# Editing a minibinder against a Leptolinea DUF3052 protein

The target is a DUF3052 domain-containing protein from Leptolinea, possibly a single domain of it: MGTPLSKKLQIKAGVTLHVVNVPHNLKEILIKDLEPTPVDFSGLEKPEAILIFVQNRQQVEEKIKQIMSVLKSVSLIWLAYPKGTSGVETDINRDILWKMMASYGYKPARMIAINEIWSGMRFSKI

The starting binder has 64 residues: QYYEFEEPKRIFLGLLDRYEYFEYDGKIFKENYDNEDDVEEVPILTPEEKAAVRQYTPDYEFNQ

Here is the predicted structure of the unmutated complex.
């Protein structure tokens, strides 16, 4: 049994994780894996921690542009993207995601495995 | 007698292949980010590893 996901995501006790663009089949799994961390799939009211699921370049661009004003005030930012071994059709990988986020003024701060399909990369402001 | 010690922080250094390199408690480690049990200290970085660290953390000062 590995390290709990909330610890891997560096979420402090009592902080709600706001999740953007989550695959439908992962909602219940994330809630269970993150207990007792509260998880919010529907809003971004003064978020302290955000996890954004992106499957491809288009989703990176769309989601980051949609929430950029919120992201500027958040210190705990994670993007989840498909692993190269996942079989998910995608046009992004670790190096591409890093370069795209650099264009928004962010650099990598941590890598984790979320599960067998998804990797997580934490970003911090340059 | 008992003293509380603040836990050292993990400082991101860079990525190479399937590994994240980080500094913890004054030492450099590499961790396979797809398998957290695959972690080891890297007391001496190769030129390729140093290049990867410089790419992601250009201001890092190597003490090796």
């Amino acid at each position: 049994m590995g390290t709990p996901l909330s610890k891997k995501l560096q979420i402090k006790a009592g902080v709600t994780l706001h999740v953007v663009n989550v695959p439908h089949n992962l909602k219940e799994i994330l809630i269970k894996d993150l207990e007792p961390t509260p998880v919010d799939f529907s809003g971004l009211e003064k978020p302290e921690a955000i996890l954004i699921f992106v499957q491809n370049r288009q989703q990176v661009e769309e989601k980051i542009k949609q929430i950029m004003s919120v992201l500027k005030s958040v210190s705990l930012i994670w993007l989840a993207y498909p692993k190269g071994t996942s079989g998910v059709e995608t046009d992004i990988n670790r190096d591409i995601l890093w370069k795209m986020m650099a264009s928004y003024g962010y650099k990598p701060a941590r890598m984790i495995a979320i599960n067998e399909i998804w990797s997580g990369m934490r970003f911090s402001k340059i | 007698q008992y003293y509380e010690f603040e836990e050292p922080k993990r400082i991101f250094l860079g990525l190479l292949d399937r590994y994240e390199y980080f500094e913890y408690d004054g030492k450099i480690f590499k961790e396979n980010y797809d398998n957290e049990d695959d972690v080891e200290e890297v007391p001496i970085l190769t030129p390729e590893e140093k290049a990867a660290v410089r790419q992601y953390t250009p201001d890092y000062e190597f003490n090796q």

The target site comprises helical residues R94, W98 and K99, strand residues P108 to A113 and S119, and loop residues T3, Q10 and K83. All structures and effects described here are computed, not measured. Each mutant is built on, and compared with, the best design so far, initially the starting binder.

## E20Q/Y33I

Problem: What follows from E20Q in the binder's second strand together with Y33I in a loop?

Solution: The pair brings a predicted gain and is kept. The starting binder has no reliable placement, but now Q20 hydrogen-bonds to the backbone of target M111 and rests against that residue, while I33 meets target M111 and I112. This mutant alone cannot apportion the credit.

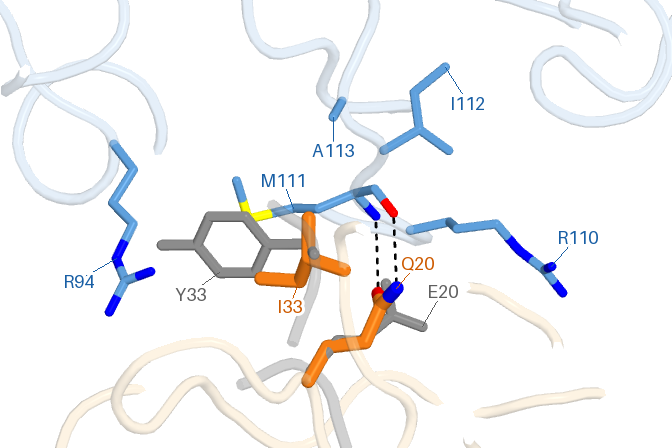
E20Q/Y33I near target R94 and R110 to A113, with old side chains gray, new ones orange and target residues blue. Here and below, any dashes link polar atoms that lie close in one sampled model; the text follows the consensus of the predictions, so the two can differ.

## D17E/Q20E

Problem: How does the binder take a longer acid at loop position 17 plus glutamate at 20?

Solution: The predicted loss is large, and both edits are dropped. D17 had a backbone hydrogen bond to target R94, and Q20 engaged target M111. The mutant cannot be placed with confidence, and either edit could be responsible.

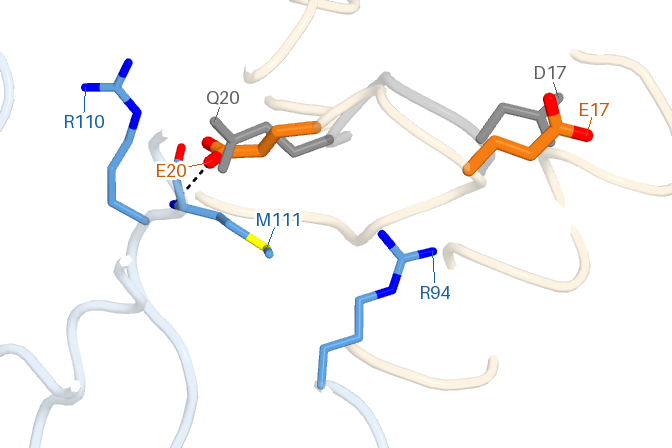
D17E/Q20E beside target R94, R110 and M111.

## Y56V

Problem: Can valine replace tyrosine in the binder's helix?

Solution: A loss is predicted, so Y56 stays. Tyrosine lies against target W98 and hydrogen-bonds to target D95, whereas the valine mutant has no dependable pose. Short, branched valine may lack the necessary reach.

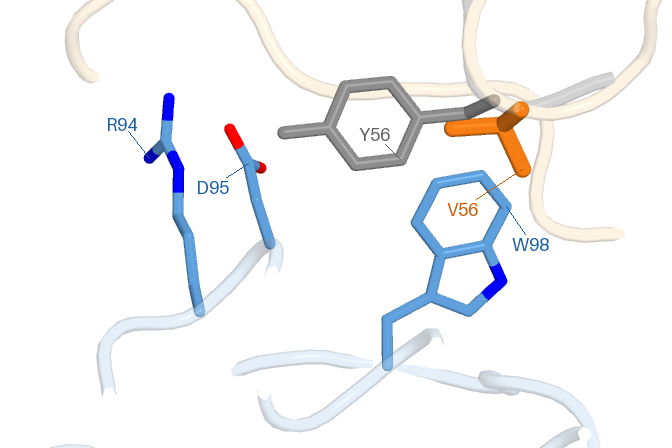
Y56V laid onto the earlier pose, near target R94, D95 and W98.

## I33Y

Problem: What happens when loop position 33 returns to tyrosine?

Solution: The reversal is a predicted gain and carries forward. Isoleucine touched target M111 and I112. Tyrosine keeps the M111 contact, leans on and hydrogen-bonds to target R94, and makes a backbone-to-backbone hydrogen bond with target A113, although binder L15 leaves M111. Only E20Q now differs from the start, so it evidently drove the first gain.

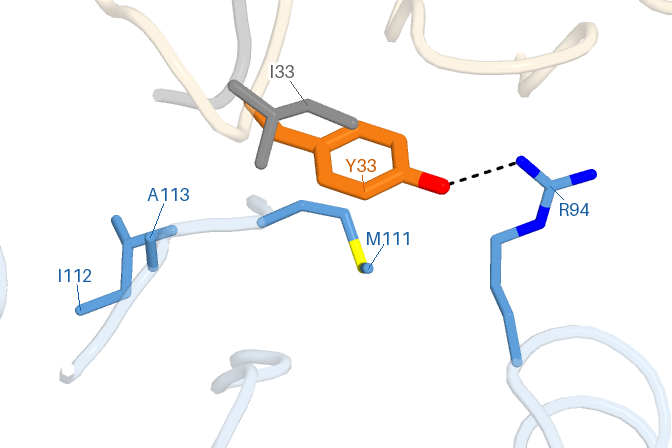
I33Y among target R94, M111, I112 and A113.

## P8D

Problem: What does exchanging a loop proline for aspartate do?

Solution: It yields a predicted gain, and D8 is retained. Neither residue contacts the target consistently, but neighbouring binder E7 acquires a salt bridge with target R110. The effect is probably indirect, perhaps through loop flexibility or added negative charge.

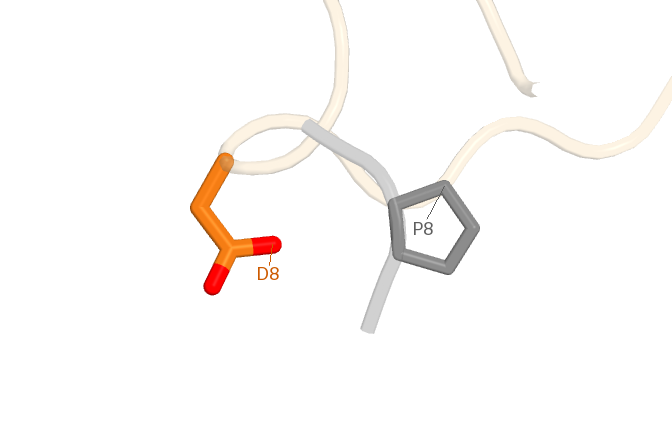
P8D, with the old binder laid onto the new pose and no target residue close enough to draw.

## Q55E

Problem: How does an acid fare in place of the helix's glutamine?

Solution: Another predicted gain results, and the edit is adopted. Q55 only grazed target W98, whereas E55 settles against it and forms a salt bridge with target K99. A similar shape with a complementary charge plausibly explains this. Binder E7 also adds contacts with target Q10 and R110.

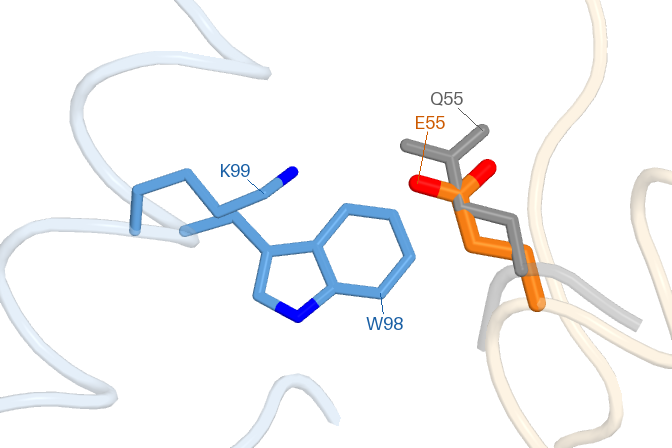
Q55E beside target W98 and K99.

## G14A

Problem: Is there room for a methyl group at position 14 in the binder's first strand?

Solution: The mutant shows a large predicted loss and is discarded. Neither residue steadily touches the target, yet binder E7 and F12 stop packing against target R110, and binder L15 leaves target W98. Glycine may permit a backbone shape or tight fit that positions these neighbours.

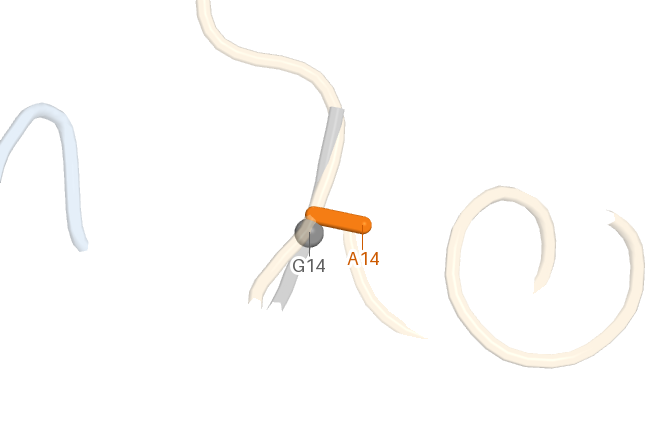
G14A, with no target residue close enough to draw.

## F12R

Problem: What if arginine replaces the first strand's phenylalanine?

Solution: A large predicted loss keeps F12 in place. Its ring covers target P108, A109 and R110, and with arginine no reliable pose emerges. The edit likely sacrifices nonpolar packing while bringing a positive charge toward R110.

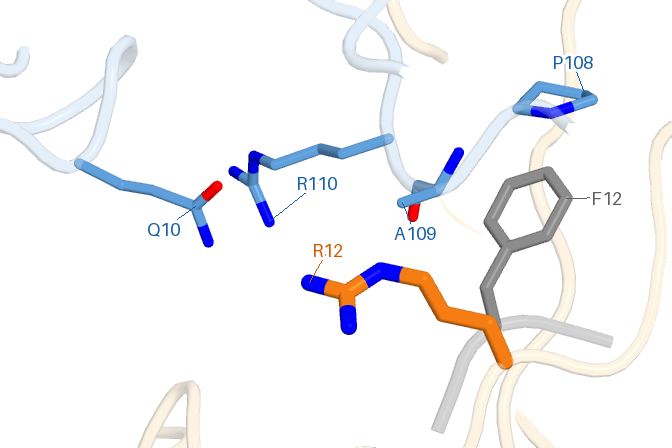
F12R near target Q10, P108, A109 and R110.

## Q20E

Problem: What does glutamate at strand position 20 do on its own?

Solution: It produces a predicted loss, so Q20 remains. E20 keeps the hydrogen bond to the target's M111 backbone and gains a salt bridge with target R110, but no longer packs against M111. Binder E7, L15 and Y56 also lose packing against target R110, W98 and K107, respectively. The new charge pair apparently cannot repay the poorer fit.

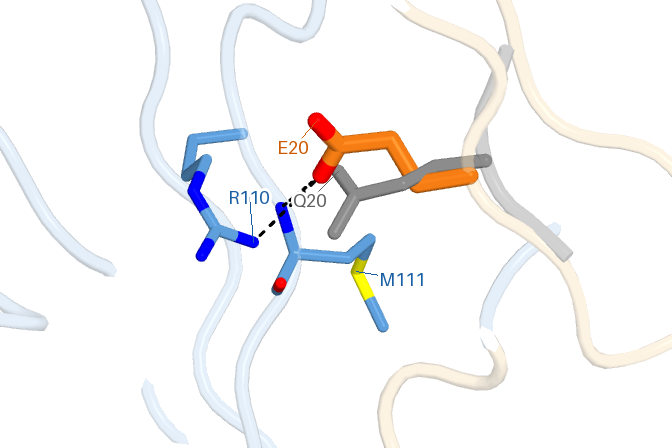
Q20E beside target R110 and M111.

## Q20E/E36D

Problem: What if Q20E comes with a shorter acid at loop position 36?

Solution: Here the predicted loss is large, and neither edit survives. E20 behaves as before, and binder E7, F12 and L15 shed packing contacts. Since Q20E alone costs less, E36D seems to add harm. Both acids hydrogen-bond to target T3, so that contact does not explain the difference.

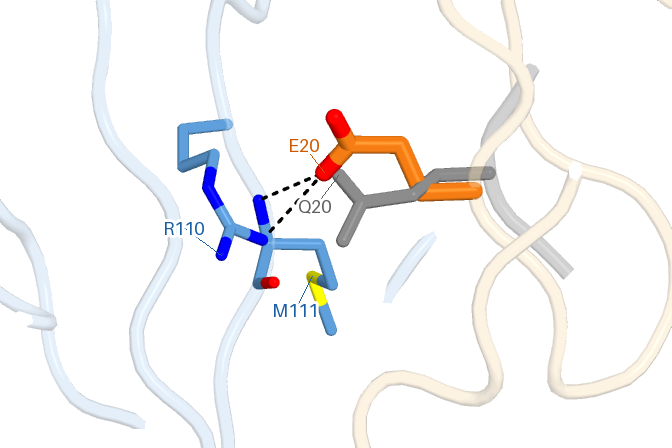
The Q20E edit of Q20E/E36D, beside target R110 and M111.

## Q20E/I44L

Problem: And if Q20E is paired with leucine at loop position 44?

Solution: The outcome is a predicted loss, and the pair is set aside. Neither residue at 44 makes lasting target contact, and the other changes match those of Q20E alone. I44L appears to add little.

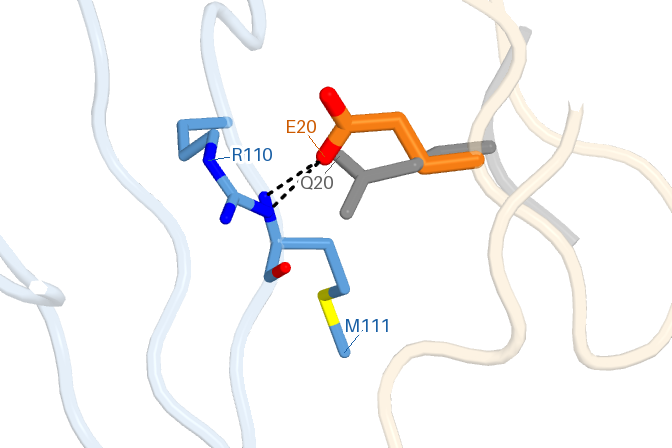
The Q20E edit of Q20E/I44L, with target R110 and M111.

## T57P

Problem: How does proline fare in the loop just after the binder's helix?

Solution: It incurs a large predicted loss, so T57 stays. Neither residue has a consistent target partner, but binder E7 and F12 lose their packing on target R110. Proline restricts the backbone and may shift the binder's fit, though the contacts leave the cause open.

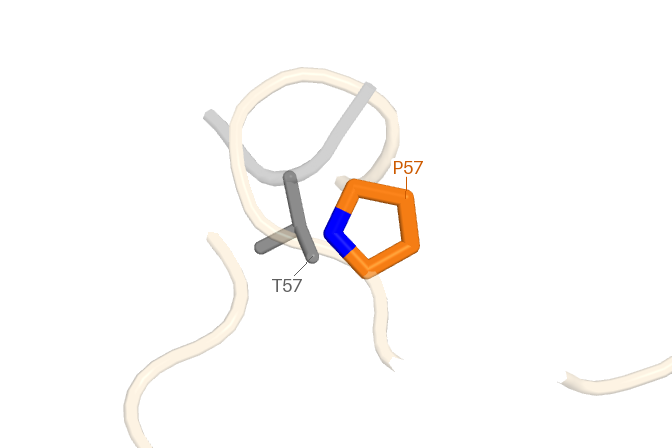
T57P, with no target residue near enough to show.

## E7S

Problem: What changes when this loop glutamate shrinks to serine?

Solution: The prediction is essentially unchanged, and E7 is kept. Serine hydrogen-bonds to target Q10 and R110, but gives up glutamate's packing on both and its salt bridge with R110. Binder E31 loses its bridge to R110 too. These charge pairs look dispensable, or are offset by the new hydrogen bond.

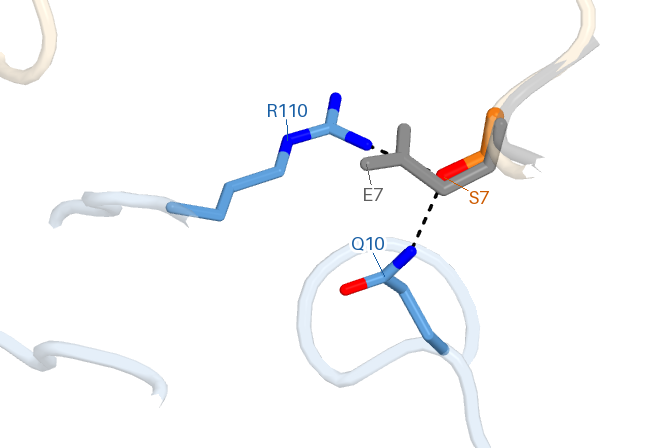
E7S beside target Q10 and R110.

## R10W/Y56M

Problem: What comes of tryptophan at loop position 10 with methionine at helix position 56?

Solution: Together they give a predicted gain and become the best design so far. Binder W10 packs against target R110 as binder R10 did, presumably without the repulsion between like charges. M56 preserves packing on target W98 and P108, while dropping tyrosine's contact with target K107 and hydrogen bond to the P108 backbone. Binder E7 loses its R110 contacts and its hydrogen bond to target Q10. Neither edit is tested alone, so the gain belongs to the pair.

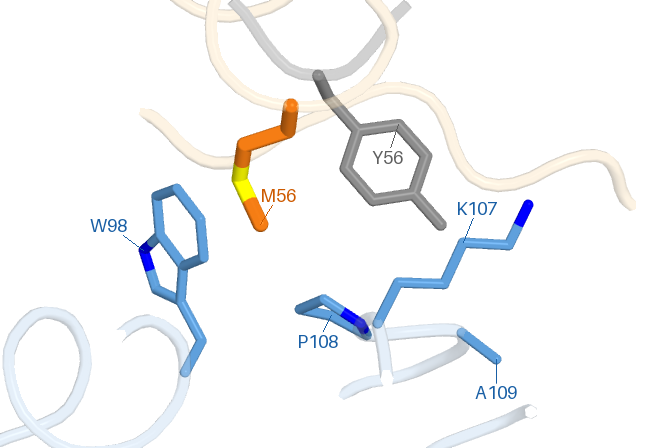
The Y56M edit of R10W/Y56M, near target W98, K107, P108 and A109.

## Y33F

Problem: Does the tyrosine at loop position 33 need its hydroxyl?

Solution: Removing it causes a large predicted loss, so Y33 is retained. Phenylalanine still touches target M111 and keeps the backbone bond with target A113, but neither packs against nor hydrogen-bonds to target R94. Isoleucine also missed R94, suggesting that the hydroxyl secures this contact.

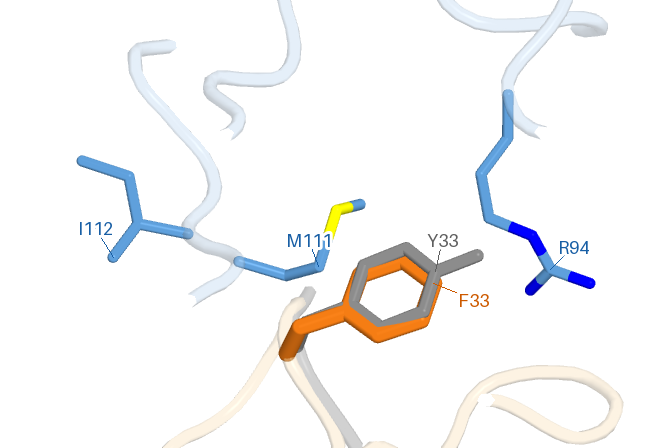
Y33F near target R94, M111 and I112.

## E7P

Problem: How does proline do at loop position 7?

Solution: Neither gain nor loss is predicted, and E7 stays. By now glutamate merely packs against target Q10, which proline only brushes. As with serine, the position seems tolerant.

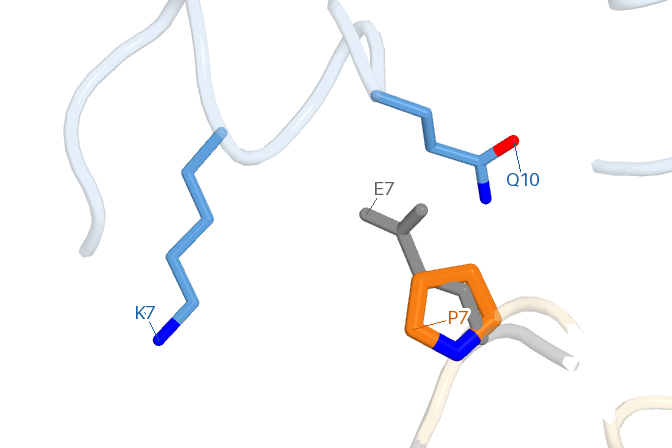
E7P near target K7 and Q10.

## The resulting design

The best design overall carries P8D/R10W/E20Q/Q55E/Y56M and shows a large predicted gain over the start, with a confidently modelled interface: QYYEFEEDKWIFLGLLDRYQYFEYDGKIFKENYDNEDDVEEVPILTPEEKAAVREMTPDYEFNQ

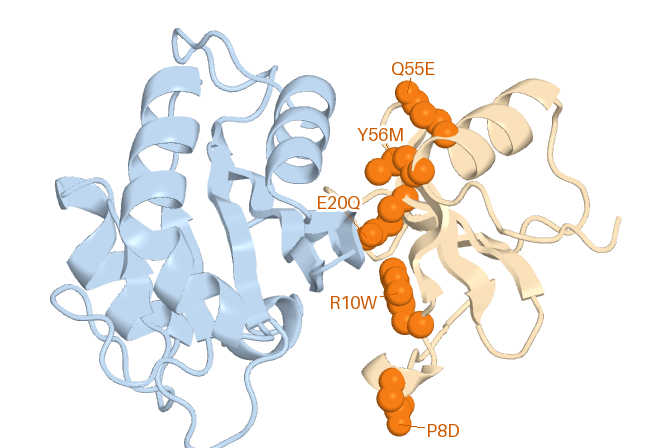
The final complex, with the target pale blue, the binder pale orange and side chains that differ from the start as orange spheres.

## What this target wants

Along the target's P108 to A113 strand, the predictions favor phenylalanine at binder position 12, neutral glutamine at 20 against M111, and tyrosine at 33, linking that strand to target R94. Binder L15 and D17 also engage R94, while binder D34 and E36 reach target K83 and T3.

At target W98 and K99, they favor glutamate at binder position 55 and a long, largely nonpolar side chain at 56. Methionine there is favored together with tryptophan at 10, which faces target R110. Aspartate at 8 helps indirectly, and position 7 accepts varied residues.

The predictions disfavor arginine at binder position 12, glutamate at 20, isoleucine or phenylalanine at 33, valine at 56 and probably aspartate at 36. They also favor leaving binder G14 and T57 alone, even though neither steadily touches the target.